The target is a plasmid stabilization protein from Bacteroidota.

Target sequence: MALKIKWSKYADQNFDRILGYLEAEWGEIVTRAFVRRTYEFLDLLAEFPEIGSVENQEKQIRGFVLVKHVTVFYICKDDSIILLNFYDNRQKPSQRKK

Starting minibinder sequence: DDESETDIYSDDRSRLFVRVFVDGDGDFTVEVFDEDDNLVATKTITVSYGFSQIASIALDGGRTYRLVVRPDEPSGDPFEVRAHLEPDPNQ

The predicted pose of the binder on its target:
């Protein structure tokens, strides 16, 4: 059975920030395409929770490069998946957080 | 050239996830061949504005496969294939 997808506040805020950037730079059609691909990925994630690579062993945080510049970070709980962040590497110089 | 080819060893029953990074739009054909060059799976990946669909292909364990990805309309533009294999949760 597919797991439930839950959005952290931080993931929701950063997703909205990415959409705002895409709409401003590329317009509504490109933004809708990104949203469509994102939800297609979430459907796969719900069915295959281990699709992302383990990026933090201690916290069991997984990551998946959704598009060239955006990575989704999440954790798996018993019956759900918690989206932790949508990271856009074009907006921040570096990474080395964990 | 306008084709990506990779060998993939599937130790246990697993699922192969494939996507394509390219600037702009494109349709890509994904083919998976077994060790005897039989075509065991084919999928199409549509990339729109650089955003790739993800192909999902079930593979048997204990086998080597050859993954071939090519654009349906060759343009000479570079593209990157990302593929990874995960155990099938219904083992």
């Amino acid at each position: 059975m597919a797991l439930k997808i839950k959005w952290s506040k931080y993931a929701d805020q950063n997703f909205d920030r990415i959409l705002g950037y895409l709409e401003a730079e590329w317009g509504e059609i490109v933004t809708r395409a990104f949203v469509r691909r994102t939800y297609e990925f979430l459907d796969l994630l719900a069915e295959f929770p281990e699709i992302g690579s383990v990026e933090n062993q201690e916290k069991q945080i997984r990551g998946f490069v959704l598009v060239k510049h955006v990575t989704v970070f999440y954790i798996c709980k018993d019956d759900s998946i918690i989206l932790l962040n949508f990271y856009d590497n074009r907006q921040k110089p570096s990474q080395r957080k964990k | 050239d306008d084709e990506s080819e990779t060998d993939i060893y599937s130790d246990d029953r697993s699922r192969l996830f494939v996507r394509v990074f390219v600037d702009g739009d494109g349709d890509f054909t994904v083919e998976v061949f077994d060790e005897d060059d039989n075509l065991v799976a084919t999928k199409t990946i549509t990339v729109s504005y650089g955003f790739s669909q993800i192909a999902s292909i079930a593979l048997d364990g204990g086998r080597t496969y050859r993954l071939v990805v090519r654009p349906d309309e060759p343009s000479g533009d570079p593209f990157e294939v990302r593929a990874h294999l995960e155990p099938d949760p219904n083992q």

All structures and effects on binding described here come from a structure prediction model, and none has been measured in a laboratory.

## Step 1: Position 19

Changing binder Arg19 to Leu is predicted to be helpful. From the binder's second strand, the arginine lies against target Phe64 and hydrogen bonds to the backbone of Val65. Leucine gives up the bond but keeps the Phe64 contact, and a compact nonpolar side chain may suit that ring better than a long, charged one. Elsewhere, binder Phe17 gains contact with target Leu44, while binder Gln53 leaves target Arg37. The edit is carried forward.

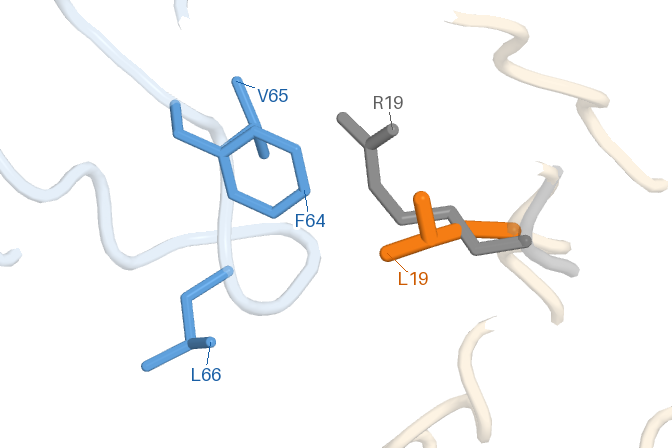
Binder Arg19 (gray) to Leu (orange), with target Phe64, Val65 and Leu66 in blue. Dashes in these pictures mark polar contacts in a single prediction; the description keeps to bonds found in a majority of the models.

## Step 2: Position 17

Binder Phe17 to Asp is predicted to be very harmful. In the best design so far, this ring sits against a hydrophobic patch formed by target Leu44, Phe48 and Ile51. The variant cannot be placed reliably on the target, probably because a short, charged side chain covers the patch poorly and is costly to withdraw from water. Phe17 stays.

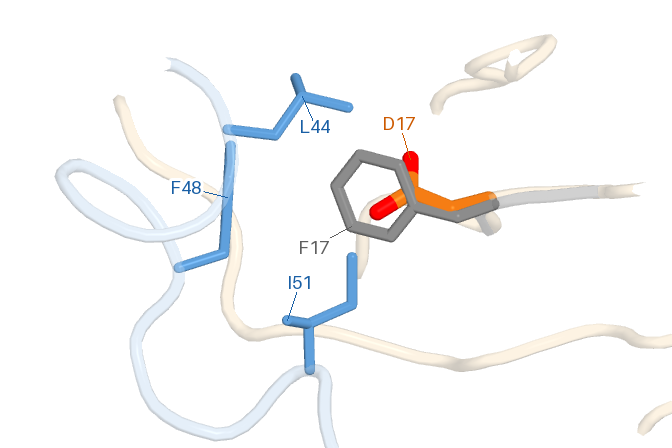
Binder Phe17 to Asp, laid onto the earlier design's pose, with target Leu44, Phe48 and Ile51.

## Step 3: Position 82

The edit of binder Arg82 to Leu, on the seventh strand, is predicted to be very harmful and is dropped. The arginine rests on target Val65, whereas the leucine variant has no dependable binding geometry. Leucine would ordinarily suit a valine neighbor, so this contact does not explain the size of the loss.

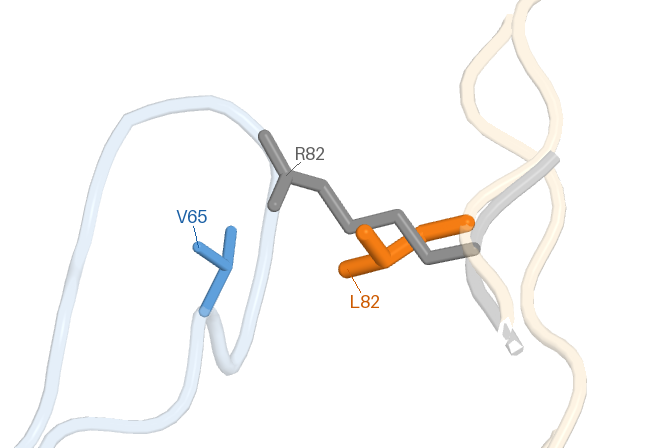
Binder Arg82 to Leu, with target Val65.

## Step 4: Positions 17 and 21

Together, binder Phe17 to Arg and Phe21 to Arg are predicted to be very harmful. The first ring covers target Leu44, Phe48 and Ile51, and the second lies along the target strand at Val65, Leu66 and Val67. With both replaced, the model settles on no clear complex. Putting charges against two nonpolar surfaces is a likely cause, although the share of each edit is unknown. Neither is kept.

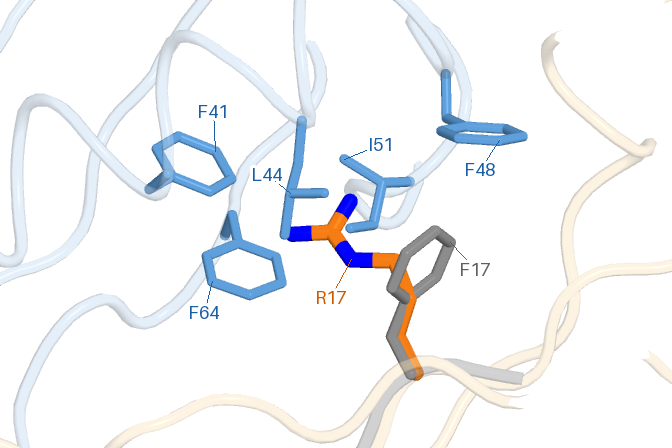
Binder Phe17 to Arg, laid onto the earlier design's pose, with target Phe41, Leu44, Phe48, Ile51 and Phe64.

## Step 5: Position 48

In a binder loop, Ser48 to Glu is predicted to be helpful. Serine only grazes target Arg37, and so does glutamate, so direct contacts do not account for the gain. A negative charge near that arginine may supply attraction at a distance. Glu48 joins Leu19 in the best design so far.

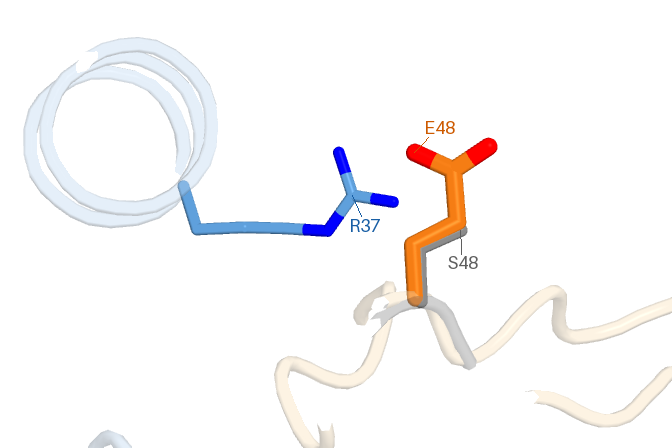
Binder Ser48 to Glu, with target Arg37.

## Step 6: Positions 49, 51 and 57

Combining binder Tyr49 to Asp, Phe51 to Val and Ile57 to Pro is predicted to be very harmful. Both aromatic loop residues lean on a target helix at Val30 and Ala33. Phe51 also reaches target Phe34 and Val67, and its backbone hydrogen bonds to target Arg37. Ile57 has no lasting contact with the target, but a proline there could disrupt the binder's fifth strand. The variant's placement is uncertain, which may reflect lost packing, a disturbed fold or both, and it is set aside.

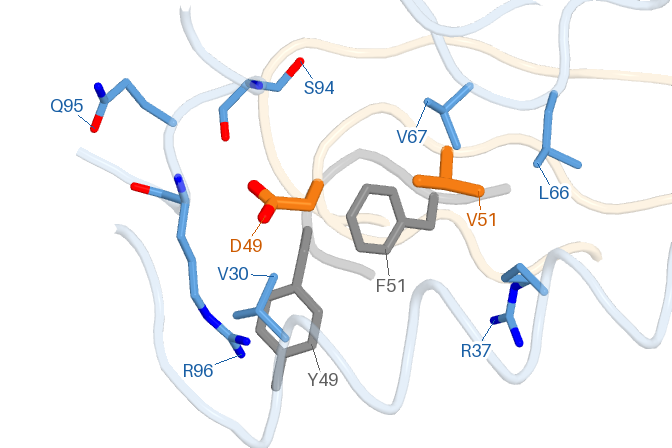
Binder Phe51 to Val and Tyr49 to Asp, laid onto the earlier design's pose, with target residues including Val30, Arg37, Leu66 and Val67.

## Step 7: Positions 52 and 86

Binder Ser52 to Gln with Glu86 to Lys is predicted to be very harmful. Gln52 makes a backbone hydrogen bond to target Arg37, which serine only brushes. Glu86 touches target Phe48 and Glu50 and bonds to the backbones of Glu50 and Ile51, despite sharing the charge of Glu50. Lysine relieves that mismatch and touches Ile51, but loses the Ile51 bond and the Phe48 contact, and approaches the positive target Arg62.

Binder Phe21, Tyr49 and His84 also lose interactions, with target Leu66, Ala33 and Ile51 respectively. Charge reversal may trade one repulsion for another, though the two edits are not tested apart. Both are discarded.

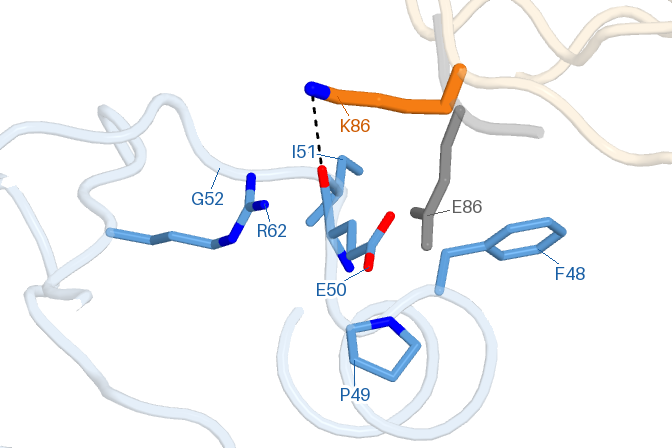
Binder Glu86 to Lys, with target residues including Phe48, Glu50, Ile51 and Arg62.

## Step 8: Positions 51 and 52

Changing binder Phe51 to Arg and Ser52 to Val is predicted to be very harmful, and no convincing complex emerges. Ser52 has little contact to lose, whereas Phe51 nestles among target Val30, Ala33, Phe34 and Val67. A charge in that nonpolar site is a plausible cause, but the branched valine could also strain the binder's loop. The best design so far is unchanged.

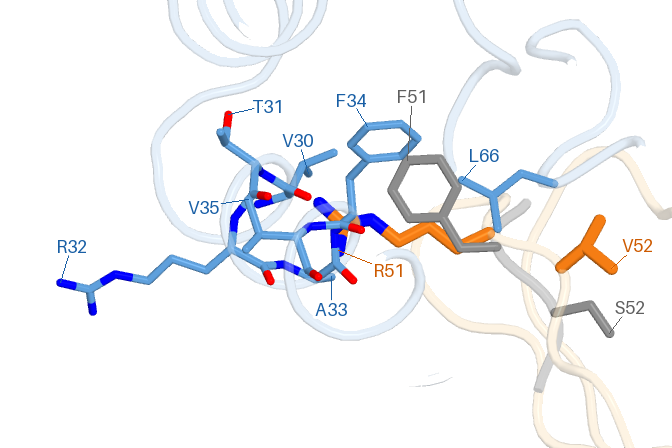
Binder Phe51 to Arg and Ser52 to Val, laid onto the earlier design's pose, with target residues including Val30, Ala33, Phe34 and Leu66.

## Step 9: Positions 17 and 21

The pairing of binder Phe17 to Val and Phe21 to Trp is predicted to be very harmful and is not retained. Both positions remain hydrophobic, yet the binder's position becomes unreliable. Valine may be too short to span target Leu44, Phe48 and Ile51, or tryptophan too bulky beside target Val65, Leu66 and Val67. Either reading suggests that shape matters along with hydrophobicity.

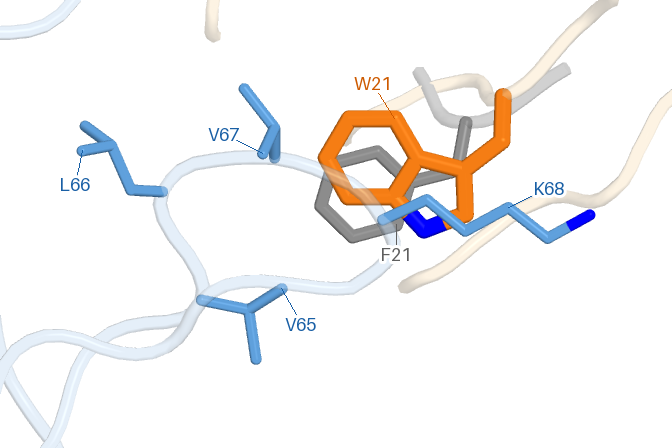
Binder Phe21 to Trp, with target Val65, Leu66, Val67 and Lys68.

## Step 10: Positions 49, 50 and 51

Binder Tyr49 to Val, Gly50 to Val and Phe51 to Gln are jointly predicted to be very harmful. The edits remove both rings from the target helix and add bulk where glycine just skims target Val67. No trustworthy arrangement remains, perhaps because the loop loses nonpolar surface as well as the backbone freedom of glycine. The existing loop is kept.

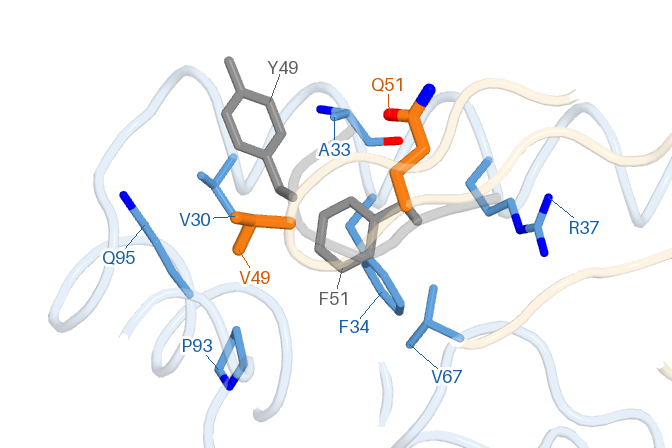
Binder Phe51 to Gln and Tyr49 to Val, with target residues including Val30, Ala33, Phe34, Arg37 and Val67.

## Step 11: Positions 21, 23 and 52

Made together, binder Phe21 to Tyr, Asp23 to Glu and Ser52 to Asn are predicted to be very harmful. Beforehand, Phe21 lies along the target's nonpolar strand, Asp23 forms a salt bridge with target Lys68, and Ser52 lightly touches target Arg37. Afterward, the complex is too uncertain to read. The added hydroxyl or the longer acid might fit poorly, but no single edit can be blamed. None is adopted.

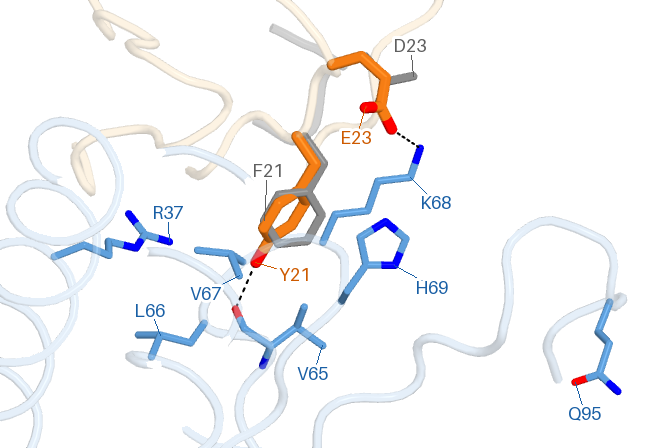
Binder Phe21 to Tyr and Asp23 to Glu, with target residues including Val65, Leu66, Val67 and Lys68.

## Step 12: Positions 51 and 88

Binder Phe51 to Tyr with Asp88 to Ala is predicted to be very harmful. Tyrosine keeps the contacts with target Val30, Ala33, Phe34 and Val67 and also lies against Arg37, but the backbone hydrogen bond to that arginine disappears. Ala88 loses the aspartate's contact with target Phe48. The cost could come from these losses or from a hydroxyl in nonpolar surroundings. Both edits are dropped.

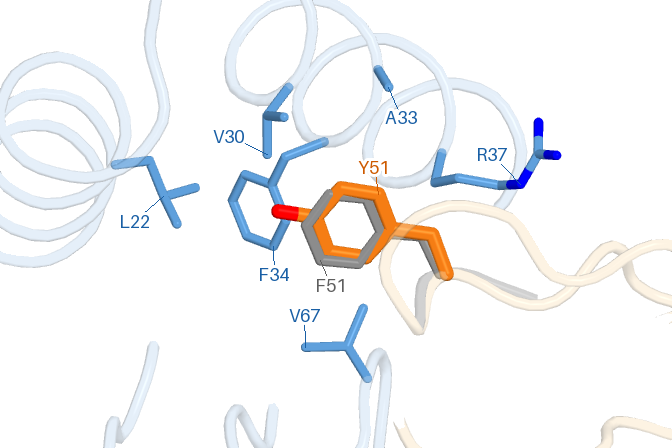
Binder Phe51 to Tyr, with target Leu22, Val30, Ala33, Phe34, Arg37 and Val67.

## Step 13: Position 49

On its own, binder Tyr49 to Leu is predicted to be very harmful. Tyrosine spans target Val30 and Ala33, while leucine reaches only Val30. Binder Phe21 also loses target Leu66, and a new salt bridge from binder Glu48 to target Arg36 does not compensate. This part of the helix appears to favor a broad ring, and Tyr49 remains.

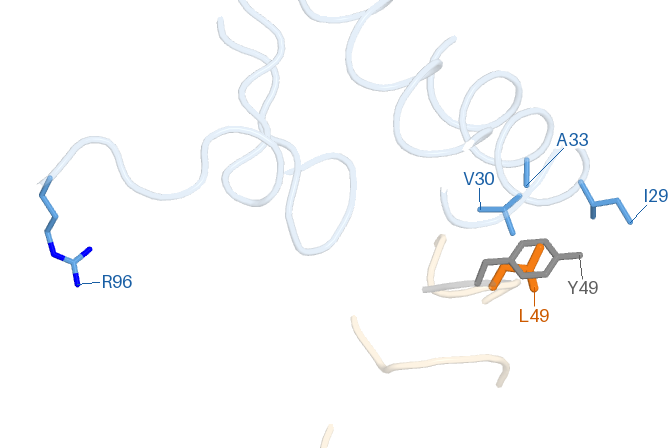
Binder Tyr49 to Leu, with target Ile29, Val30, Ala33 and Arg96.

## Step 14: Position 88

Changing binder Asp88 to Met is predicted to be harmful. Aspartate rests against target Phe48, which methionine hardly reaches despite being longer and less polar. Binder His84 loses its hydrogen bond to the backbone of target Ile51, although binder Glu48 pairs with target Arg36. Asp88 may help seat this edge of the interface, and it is retained.

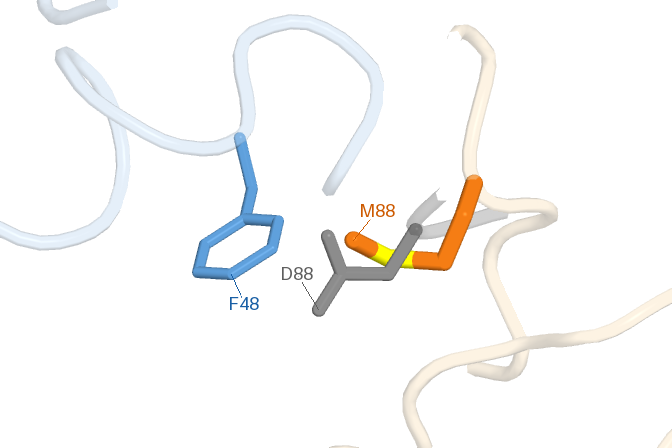
Binder Asp88 to Met, with target Phe48.

## Step 15: Position 84

Binder His84 to Phe is predicted to be harmful and is not kept. Both rings touch target Phe64, but only histidine can donate a hydrogen bond to the backbone of target Ile51. Binder Phe21, Arg82 and Asp88 also part from target Leu66, Val65 and Phe48 respectively, while binder Glu48 gains the bridge to target Arg36. These scattered changes suggest that the larger ring shifts how the binder sits.

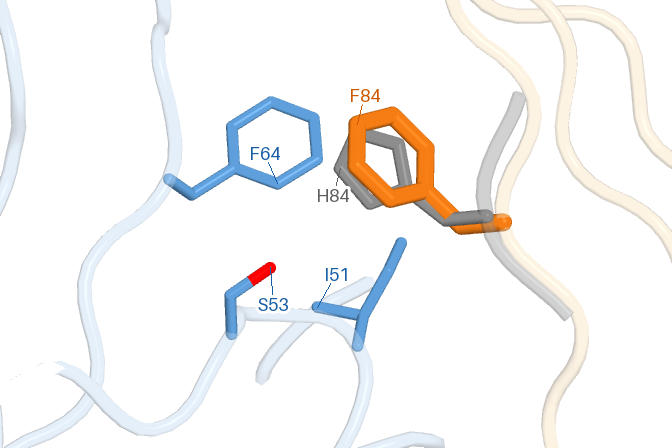
Binder His84 to Phe, with target Ile51, Ser53 and Phe64.

## Step 16: Positions 21, 25 and 86

Combining binder Phe21 to Leu, Asp25 to Asn and Glu86 to Ile is predicted to be helpful. Leu21 keeps target Val65 and Val67 and exchanges Leu66 for Lys68. Position 25 has no persistent contact in either form. Ile86 gives up the backbone bonds and target Phe48, but lies against target Glu50 and Ile51 without a repelling charge.

In addition, binder Glu48 pairs with target Arg36, and binder Phe51 settles against target Arg37. Relief of the repulsion is a plausible explanation, though this step does not isolate it. All three edits enter the best design so far.

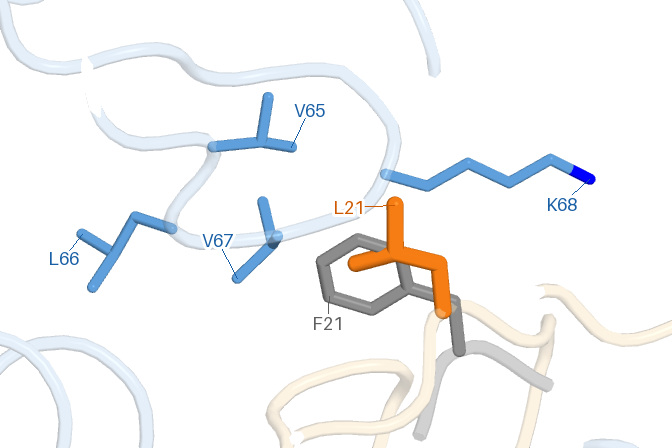
Binder Phe21 to Leu, with target Val65, Leu66, Val67 and Lys68.

## Step 17: Position 73

Binder Glu73 to Gln is predicted to be harmless, leaving the design about level with the best design so far. Neither side chain stays in touch with the target from this loop, which probably explains the indifference. The edit is not carried forward.

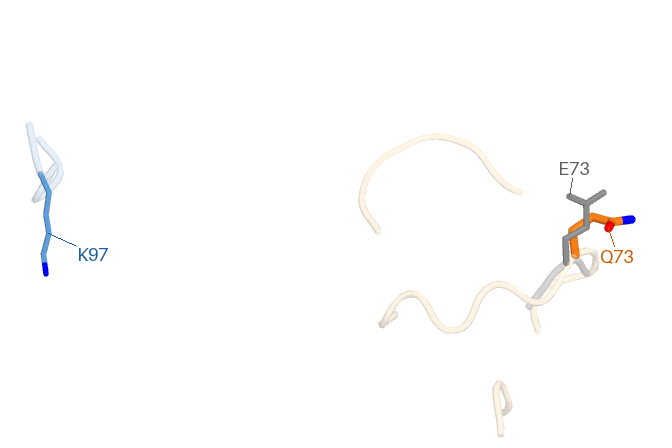
Binder Glu73 to Gln, with target Lys97.

## Step 18: Positions 21 and 86

Together, binder Leu21 to Phe and Ile86 to Val are predicted to be helpful. The restored ring regains target Leu66 while keeping Val65, Val67 and Lys68. Valine stays against target Glu50 and trades Ile51 for Phe48. Fuller coverage of the target strand, a better fit at position 86, or both may contribute. Both edits are kept.

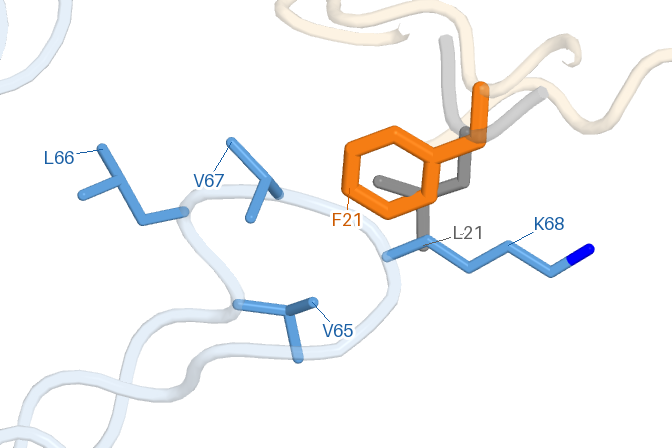
Binder Leu21 to Phe, with target Val65, Leu66, Val67 and Lys68.

## What the target favors

The design from step 18 is the best overall and is predicted to be far better than the start. Its net edits are Arg19 to Leu, Asp25 to Asn, Ser48 to Glu and Glu86 to Val.

Final sequence: DDESETDIYSDDRSRLFVLVFVDGNGDFTVEVFDEDDNLVATKTITVEYGFSQIASIALDGGRTYRLVVRPDEPSGDPFEVRAHLVPDPNQ

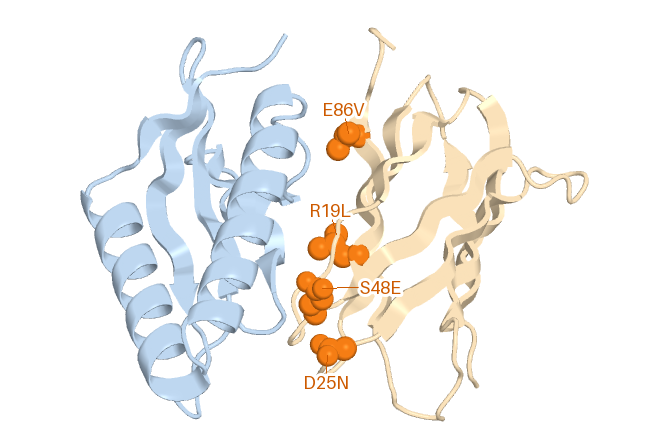
The final complex, with the target in pale blue, the binder in pale orange and the side chains that differ from the start as orange spheres.

The predictions favor aromatic side chains on three largely nonpolar surfaces. Binder Phe17 covers target Leu44, Phe48 and Ile51, binder Phe21 follows the target strand from Val65 to Lys68, and binder Tyr49 and Phe51 cover the target helix around Val30 and Ala33. Leucine appears tolerable at position 21, but not at 49. Binder Leu19 adds aliphatic packing on target Phe64, as does the unvaried Ile54, which also meets target Phe41 and Leu44.

Around this core, the favored binder has acids facing positive charges: Glu48 toward target Arg36 and Arg37, and Asp23 toward target Lys68. It retains Arg82, His84 and Asp88, and it carries a small nonpolar residue at position 86, where either charge finds a like-charged target neighbor. The predictions argue against charged or much smaller replacements for the core rings, and they counsel caution with larger or hydroxylated rings at positions 21 and 51, which are tried only alongside other edits.